Recognizing a helical face of ribosomal protein bS20 with a nanobody

A helix spends most of its backbone hydrogen bonds on itself, so a partner must recognize mainly its side chains and the groups left free at its ends. The site on small ribosomal subunit protein bS20, from the Parcubacteria group, poses this problem with helices and adjoining loops that mix nonpolar, polar and charged residues.

The target sequence is: MPITRSAKKALRQNLRRRAQNLSRKEAAKKTAKLYRKLVADNRLEEASKQLSLAYKALDKAAKTDVINKNKASRLKSRLAQLIAKSSRASS

The starting nanobody is: EVQLVESGGGLVQPGGSLTLSCAASGFTVSSYYMAWYRQAPGKKRELVAFISRSGNKIYMDSVKGRFTISRDNAKNSVYLQMNSLRAEDTAVYYCAANHESTRSKSWGQGTLVTVSS

Co-folded model of the target and the binder:
């Protein structure tokens, strides 16, 4: 009836993997949230530095299969377009 | 008074290289957030790369490793070096300056890049 040593080891590895995946996902969300705030405040130099951090977090999440690579690419594209977007008053 | 003039577009074979130039007048390129965009027929204009006032560079995944944005303050110009060109890079390429204080953007007229497959 008891869980084998191999099964116990596999469970511990799965729990560690899940914790790492959650951390990577949350890091990507946090960096993107800070970036969007900086753009909304028109702090573009700071936003560009934060965008670089968001890219790194999304790339890491995609490389480790925490998010789909195509999803990461779309998110990165949307974030970058936000800083480049003209104001409604510009012509 | 503010003007951006793109040049360097043309027809190139897949795998080839091309350098786009953006000459600015009426402002100093190092004082603004400068970017390259492109628009393929029937598609929305999309960001390609940008360079911040401090020189921080960001590239879209579709061009990373193939394109390089740079700035020459002495010539008041921004460049896009395009290597390993592909058919999907065919588009009109635009230079843009983002004016932080007014939240406005200045655009060039565009330069056509055609990569024949």
């Amino acid at each position: 009836m008891p869980i084998t040593r191999s099964a116990k080891k596999a469970l511990r590895q799965n729990l560690r993997r899940r914790a790492q995946n959650l951390s990577r996902k949350e890091a990507a969300k946090k960096t993107a949230k800070l970036y969007r705030k900086l753009v909304a405040d028109n702090r573009l130099e700071e936003a560009s530095k934060q965008l670089s951090l968001a890219y790194k977090a999304l790339d890491k999440a995609a490389k480790t299969d925490v998010i789909n690579k195509n999803k990461a690419s779309r998110l990165k594209s949307r974030l970058a377009q936000l800083i480049a977007k003209s104001s409604r008053a510009s012509s | 008074e503010v003007q951006l003039v793109e040049s360097g577009g043309g027809l190139v074979q897949p795998g080839g290289s091309l350098t786009l130039s953006c000459a600015a007048s009426g402002f100093t390129v190092s004082s603004y957030y400068m970017a390259w965009y492109r628009q393929a027929p029937g598609k929305k204009r999309e960001l390609v790369a940008f360079i911040s006032r401090s020189g921080n560079k960001i590239y879209m995944d579709s061009v990373k490793g193939r394109f390089t944005i740079s700035r020459d303050n002495a010539k008041n110009s921004v460049y896009l070096q395009m290597n390993s060109l592909r058919a999907e890079d065919t588009a009109v390429y635009y230079c843009a300056a983002n004016h932080e204080s007014t939240r406005s953007k200045s655009w060039g007229q565009g330069t056509l890049v055609t990569v024949s497959s």

All structures and binding effects here come from computation, not measurement. Numbering runs sequentially along each chain, not by an antibody scheme. Each round makes swaps in the incumbent, the best nanobody so far.

The first round, K105R in CDR3, is predicted to be harmless but brings no gain. Arginine repeats the lysine's hydrogen bond to the backbone of target A84, as might be expected of another long, positive donor. The incumbent stays.

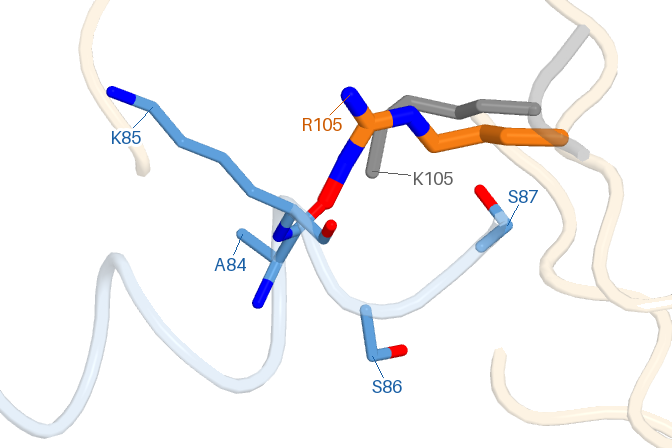
K105R beside target A84 to S87, with the old side chain gray, the new one orange and target residues blue. In every panel, a dashed line is a polar contact in that particular model; the discussion ignores those that don't recur across predictions.

With R103L, also in CDR3, predicted affinity decreases. The arginine hydrogen-bonds to the backbone of target A40 and rests against target N42. Leucine's side chain cannot donate that bond, a plausible cause, though the variant has no reliable modelled position.

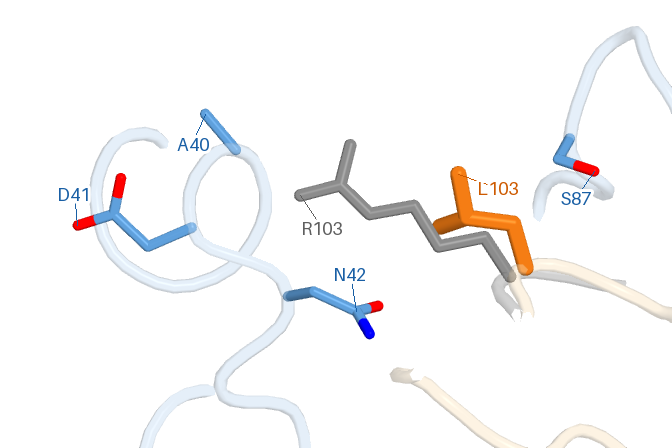
R103L overlaid on the incumbent's pose, near target A40, D41 and N42.

The pair R103Y and K105D ranks worse. It replaces the donors to the backbone of target A40 and A84, and the new geometry is uncertain. Aspartate seems a poor partner for a carbonyl oxygen, but either swap could be responsible.

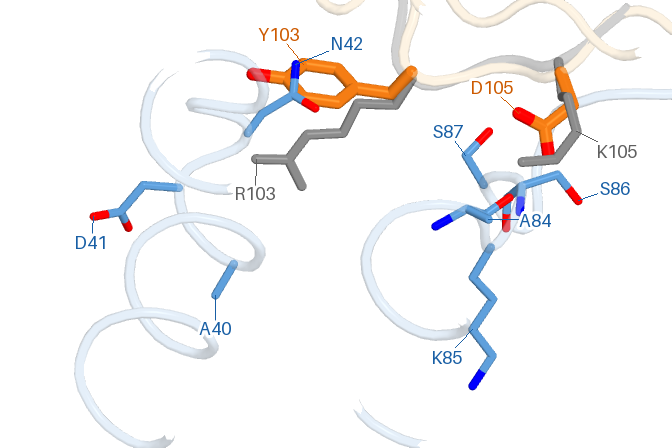
R103Y and K105D overlaid on the incumbent's pose, near target A40 to N42 and A84 to S87.

Y33W in CDR1 with T102I in CDR3 leaves predicted affinity about the same, and neither is kept. Tryptophan extends the tyrosine's contact with target I83 to L44 and S48, while position 102 has no lasting contact in either form. Binder R53 and E100 lose hydrogen bonds to the target, which may cancel the added packing.

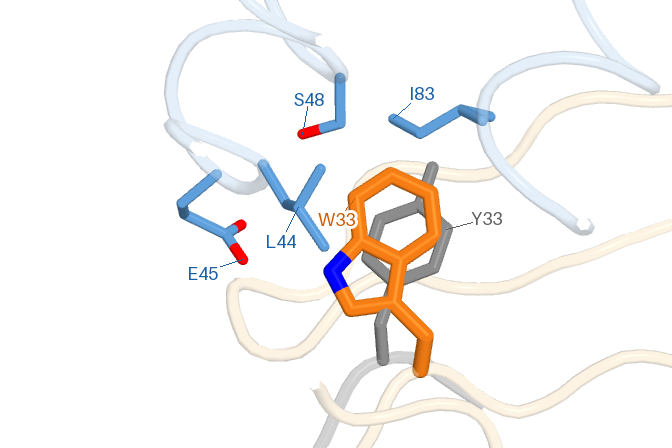
Y33W among target L44, E45, S48 and I83.

Combining N56Q in CDR2 with E100N in CDR3 gives a poorer predicted binder. In the incumbent, N56 hydrogen-bonds to target S48 and S52, and E100 to target N42 and the backbone of L44 and E45. The new contacts are unclear, but such bonds may depend on side-chain length.

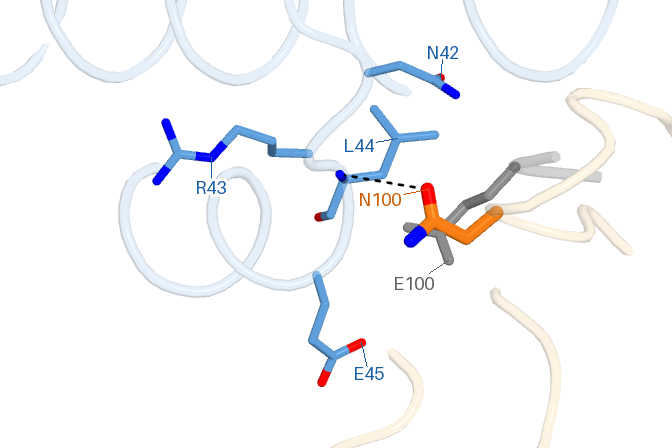
E100N beside target N42 to E45.

S52H in CDR2 is computed to be unfavorable. The binder's serine hydrogen-bonds to target E45. Histidine cannot be placed with confidence, and its ring may be too large for a spot that suits a hydroxyl.

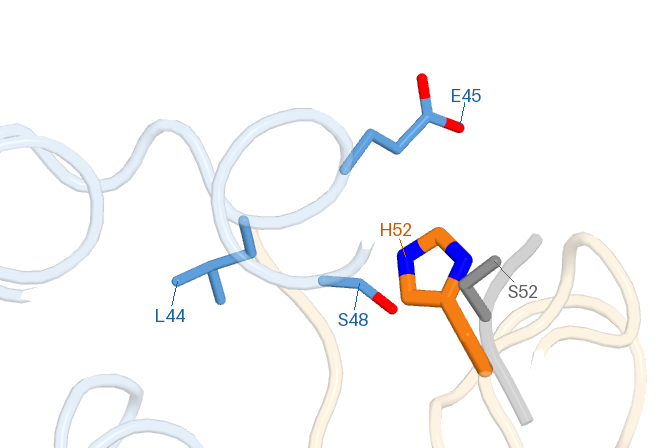
S52H near target L44, E45 and S48.

S54F in CDR2 together with K105Q is predicted to be harmful. Binder S54 holds target E45 through both backbone and side chain, and K105 reaches target A84. No dependable structure emerges, although losing the serine hydroxyl is one possible cost.

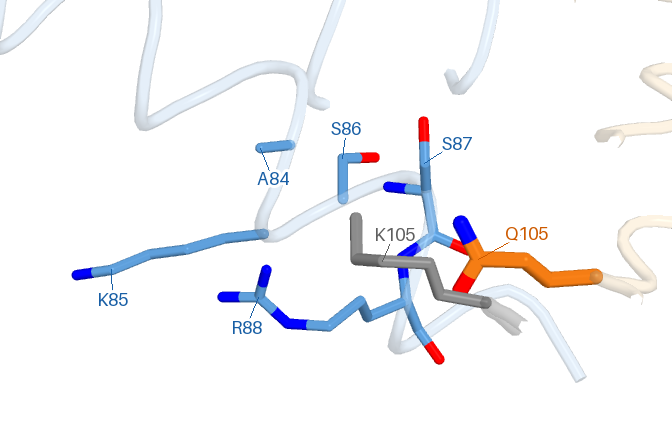
K105Q beside target A84 to R88.

Predicted affinity decreases with F50Y in CDR2 and E100F. Binder F50 lies against target L51 and I83, where an added hydroxyl may be unwelcome, and phenylalanine at 100 cannot accept the glutamate's hydrogen bonds. Both explanations are tentative, since the variant's placement is unresolved.

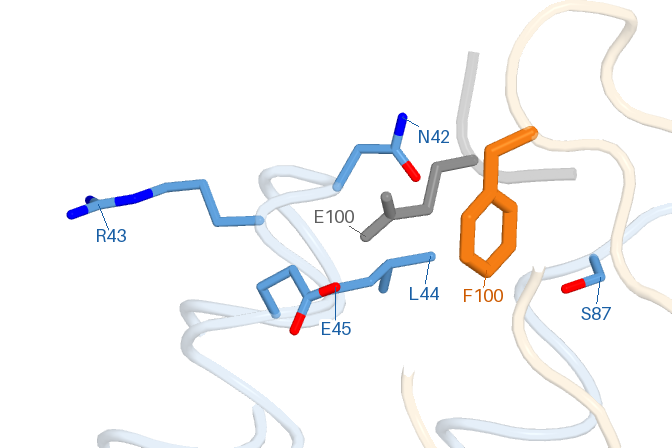
E100F near target N42 to E45 and S87.

N56I with K105S ranks better and becomes the incumbent. Isoleucine trades hydrogen bonds for packing against target S48 and K49, while serine gives up the bond to target A84 and finds no steady partner. Binder Y33 shifts from target I83 to E45, and binder R103 loses its packing against target N42. The new nonpolar contact may explain the gain, but the swaps are not tested apart.

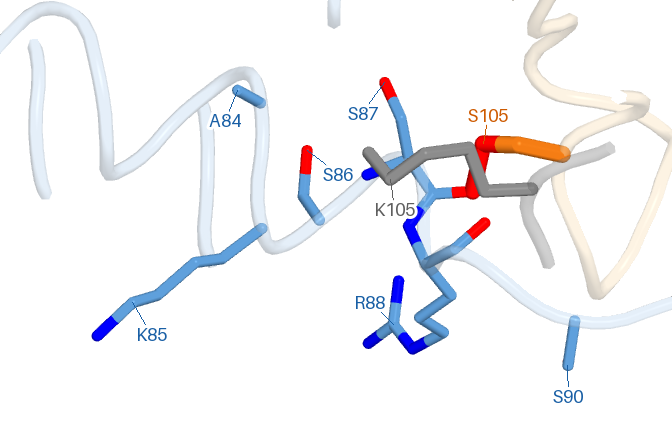
K105S near target A84 to R88 and S90.

F50T and I58S, both in CDR2, make a far poorer predicted binder. In the incumbent, F50 covers target S48 and I83, and I58 covers target L51, S52 and Y55. The variant settles into no clear pose, and its small polar side chains probably leave this largely nonpolar surface unfilled.

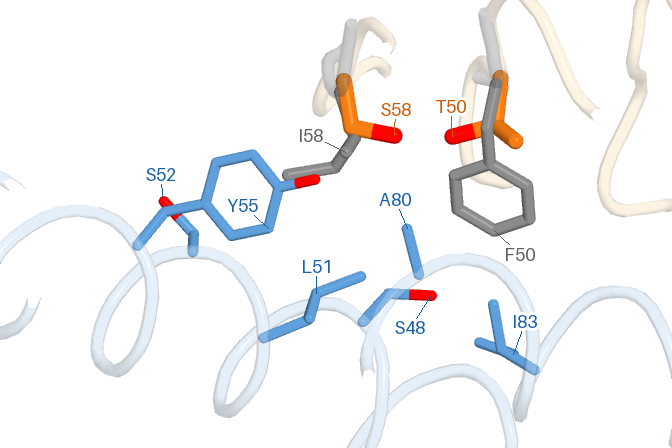
F50T and I58S overlaid on the incumbent's pose, near target S48, L51, Y55 and I83.

S54H with S105D is computed to be strongly unfavorable. Histidine replaces a serine bonded to target E45, and aspartate adds charge where there was no steady contact. Without a trustworthy pose, the contacts do not account for the size of the loss.

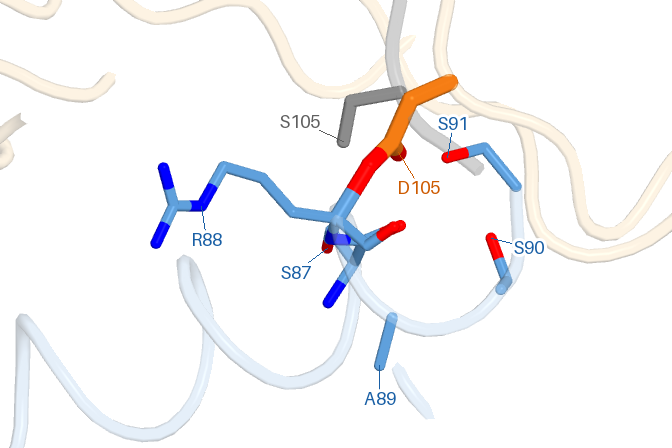
S105D beside target S87 to S91.

N98F in CDR3 ranks about level and is not kept. The asparagine only grazes target L44, whereas phenylalanine meets target I83 and A84, and binder R103 gains contacts. However, binder F50 loses target I83 and binder K64 loses a salt bridge to target D59, perhaps offsetting the benefit.

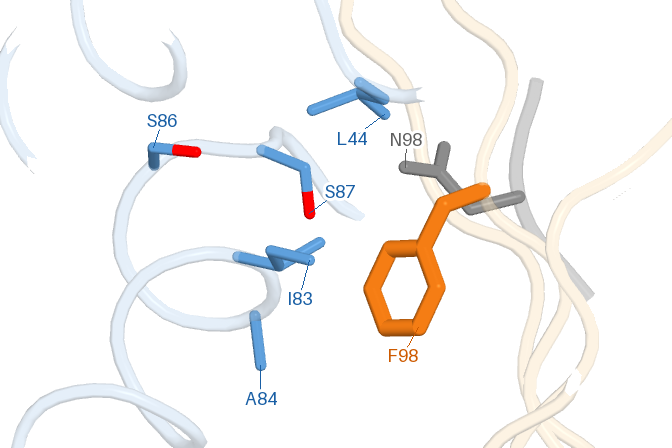
N98F among target L44, I83, A84 and S87.

Swapping in F50L and S54G lowers predicted affinity. This removes the ring lying against target S48 and I83 and the hydroxyl offered to target E45. Either loss could matter, and the replacements cannot be reliably located.

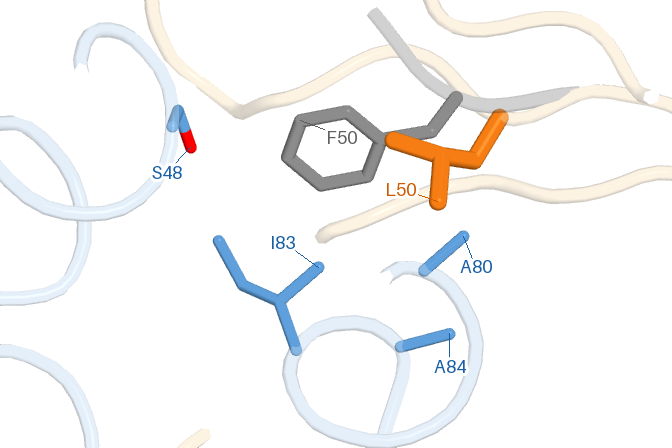
F50L near target S48, A80, I83 and A84.

Y33L alone is predicted to be helpful and is carried forward. The tyrosine touches target L44 and hydrogen-bonds to target E45. Leucine instead sits against target I83, and binder S52 regains its bond to target E45. A compact nonpolar group may leave CDR2 more room around the glutamate than tyrosine or tryptophan does.

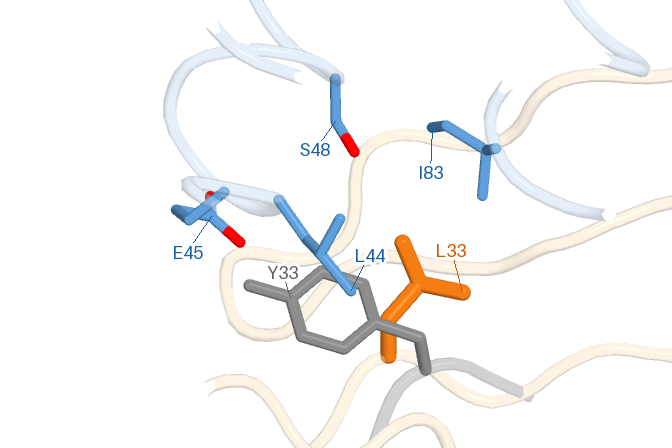
Y33L among target L44, E45, S48 and I83.

With N98L and S104T in CDR3, predicted affinity increases, giving a new incumbent. Position 98 exchanges a hydrogen bond to target S87 for packing against target L44, I83 and A84. Threonine rests on target S90, which the serine only brushes. Binder L47 also gains a backbone hydrogen bond to target Q81, and binder R53 a salt bridge to target E45. Leucine may fit this nonpolar patch better than phenylalanine, but the second swap and changed background prevent assigning credit.

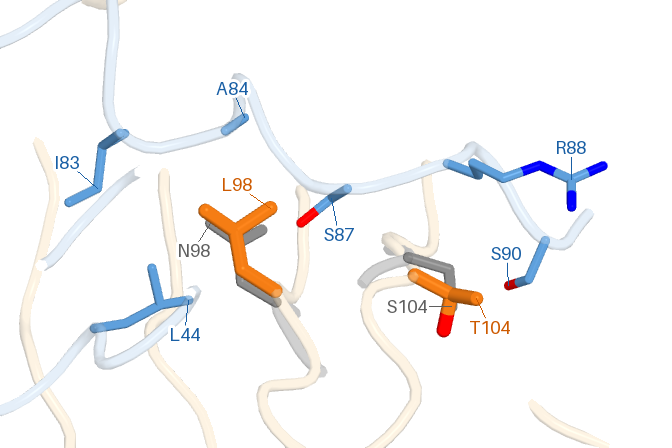
N98L and S104T near target L44, I83, A84 and S90.

S54Y with S105L ranks far worse, and the incumbent stands. Binder S54 bonds to target E45, while the backbone of binder S105 now pairs with that of target R88 and S90. Bulkier side chains could disturb either arrangement, though the variant's structure is too uncertain to say which.

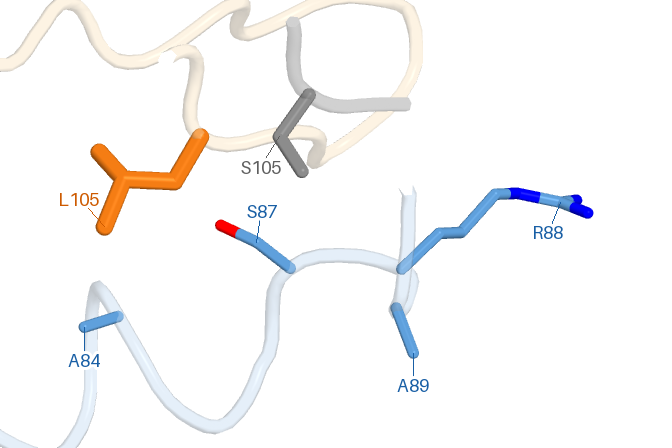
S105L near target A84, S87, R88 and A89.

The best design carries Y33L, N56I, N98L, S104T and K105S. It ranks far better than the start, and its interface is confidently modelled.

Its sequence is: EVQLVESGGGLVQPGGSLTLSCAASGFTVSSYLMAWYRQAPGKKRELVAFISRSGIKIYMDSVKGRFTISRDNAKNSVYLQMNSLRAEDTAVYYCAALHESTRTSSWGQGTLVTVSS

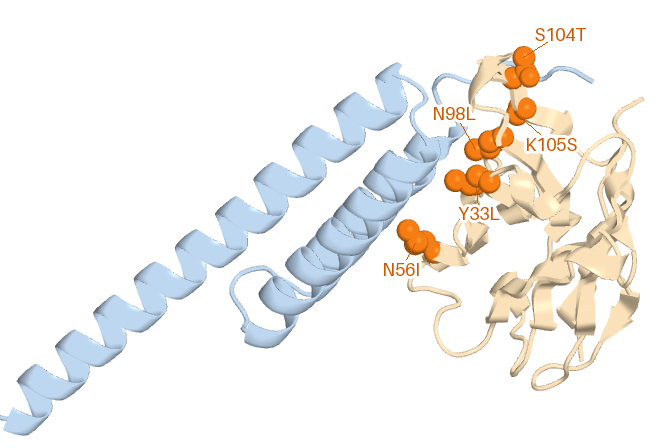
The final complex, with target pale blue, binder pale orange and the side chains that differ from the start as orange spheres.

The predictions favor nonpolar side chains across the target's helices: leucines at binder 33 and 98 and phenylalanine at 50 around target I83, with isoleucines at binder 56 and 58 along target S48 to Y55. From the framework, L47 and M60 cover target A80, and D61 pairs with target K76.

Polar contacts border this patch. Small hydroxyl side chains at binder 52 and 54 join R53 around target E45, binder E100 and R103 engage the target backbone between A40 and E45, and small polar residues at binder 104 to 106 follow the target's terminal loop. The predictions argue against enlarging binder S52 or replacing binder R103 with leucine. On the weaker evidence of paired swaps, they also discourage replacing binder F50, S54, I58 or E100, or putting aspartate or leucine at 105.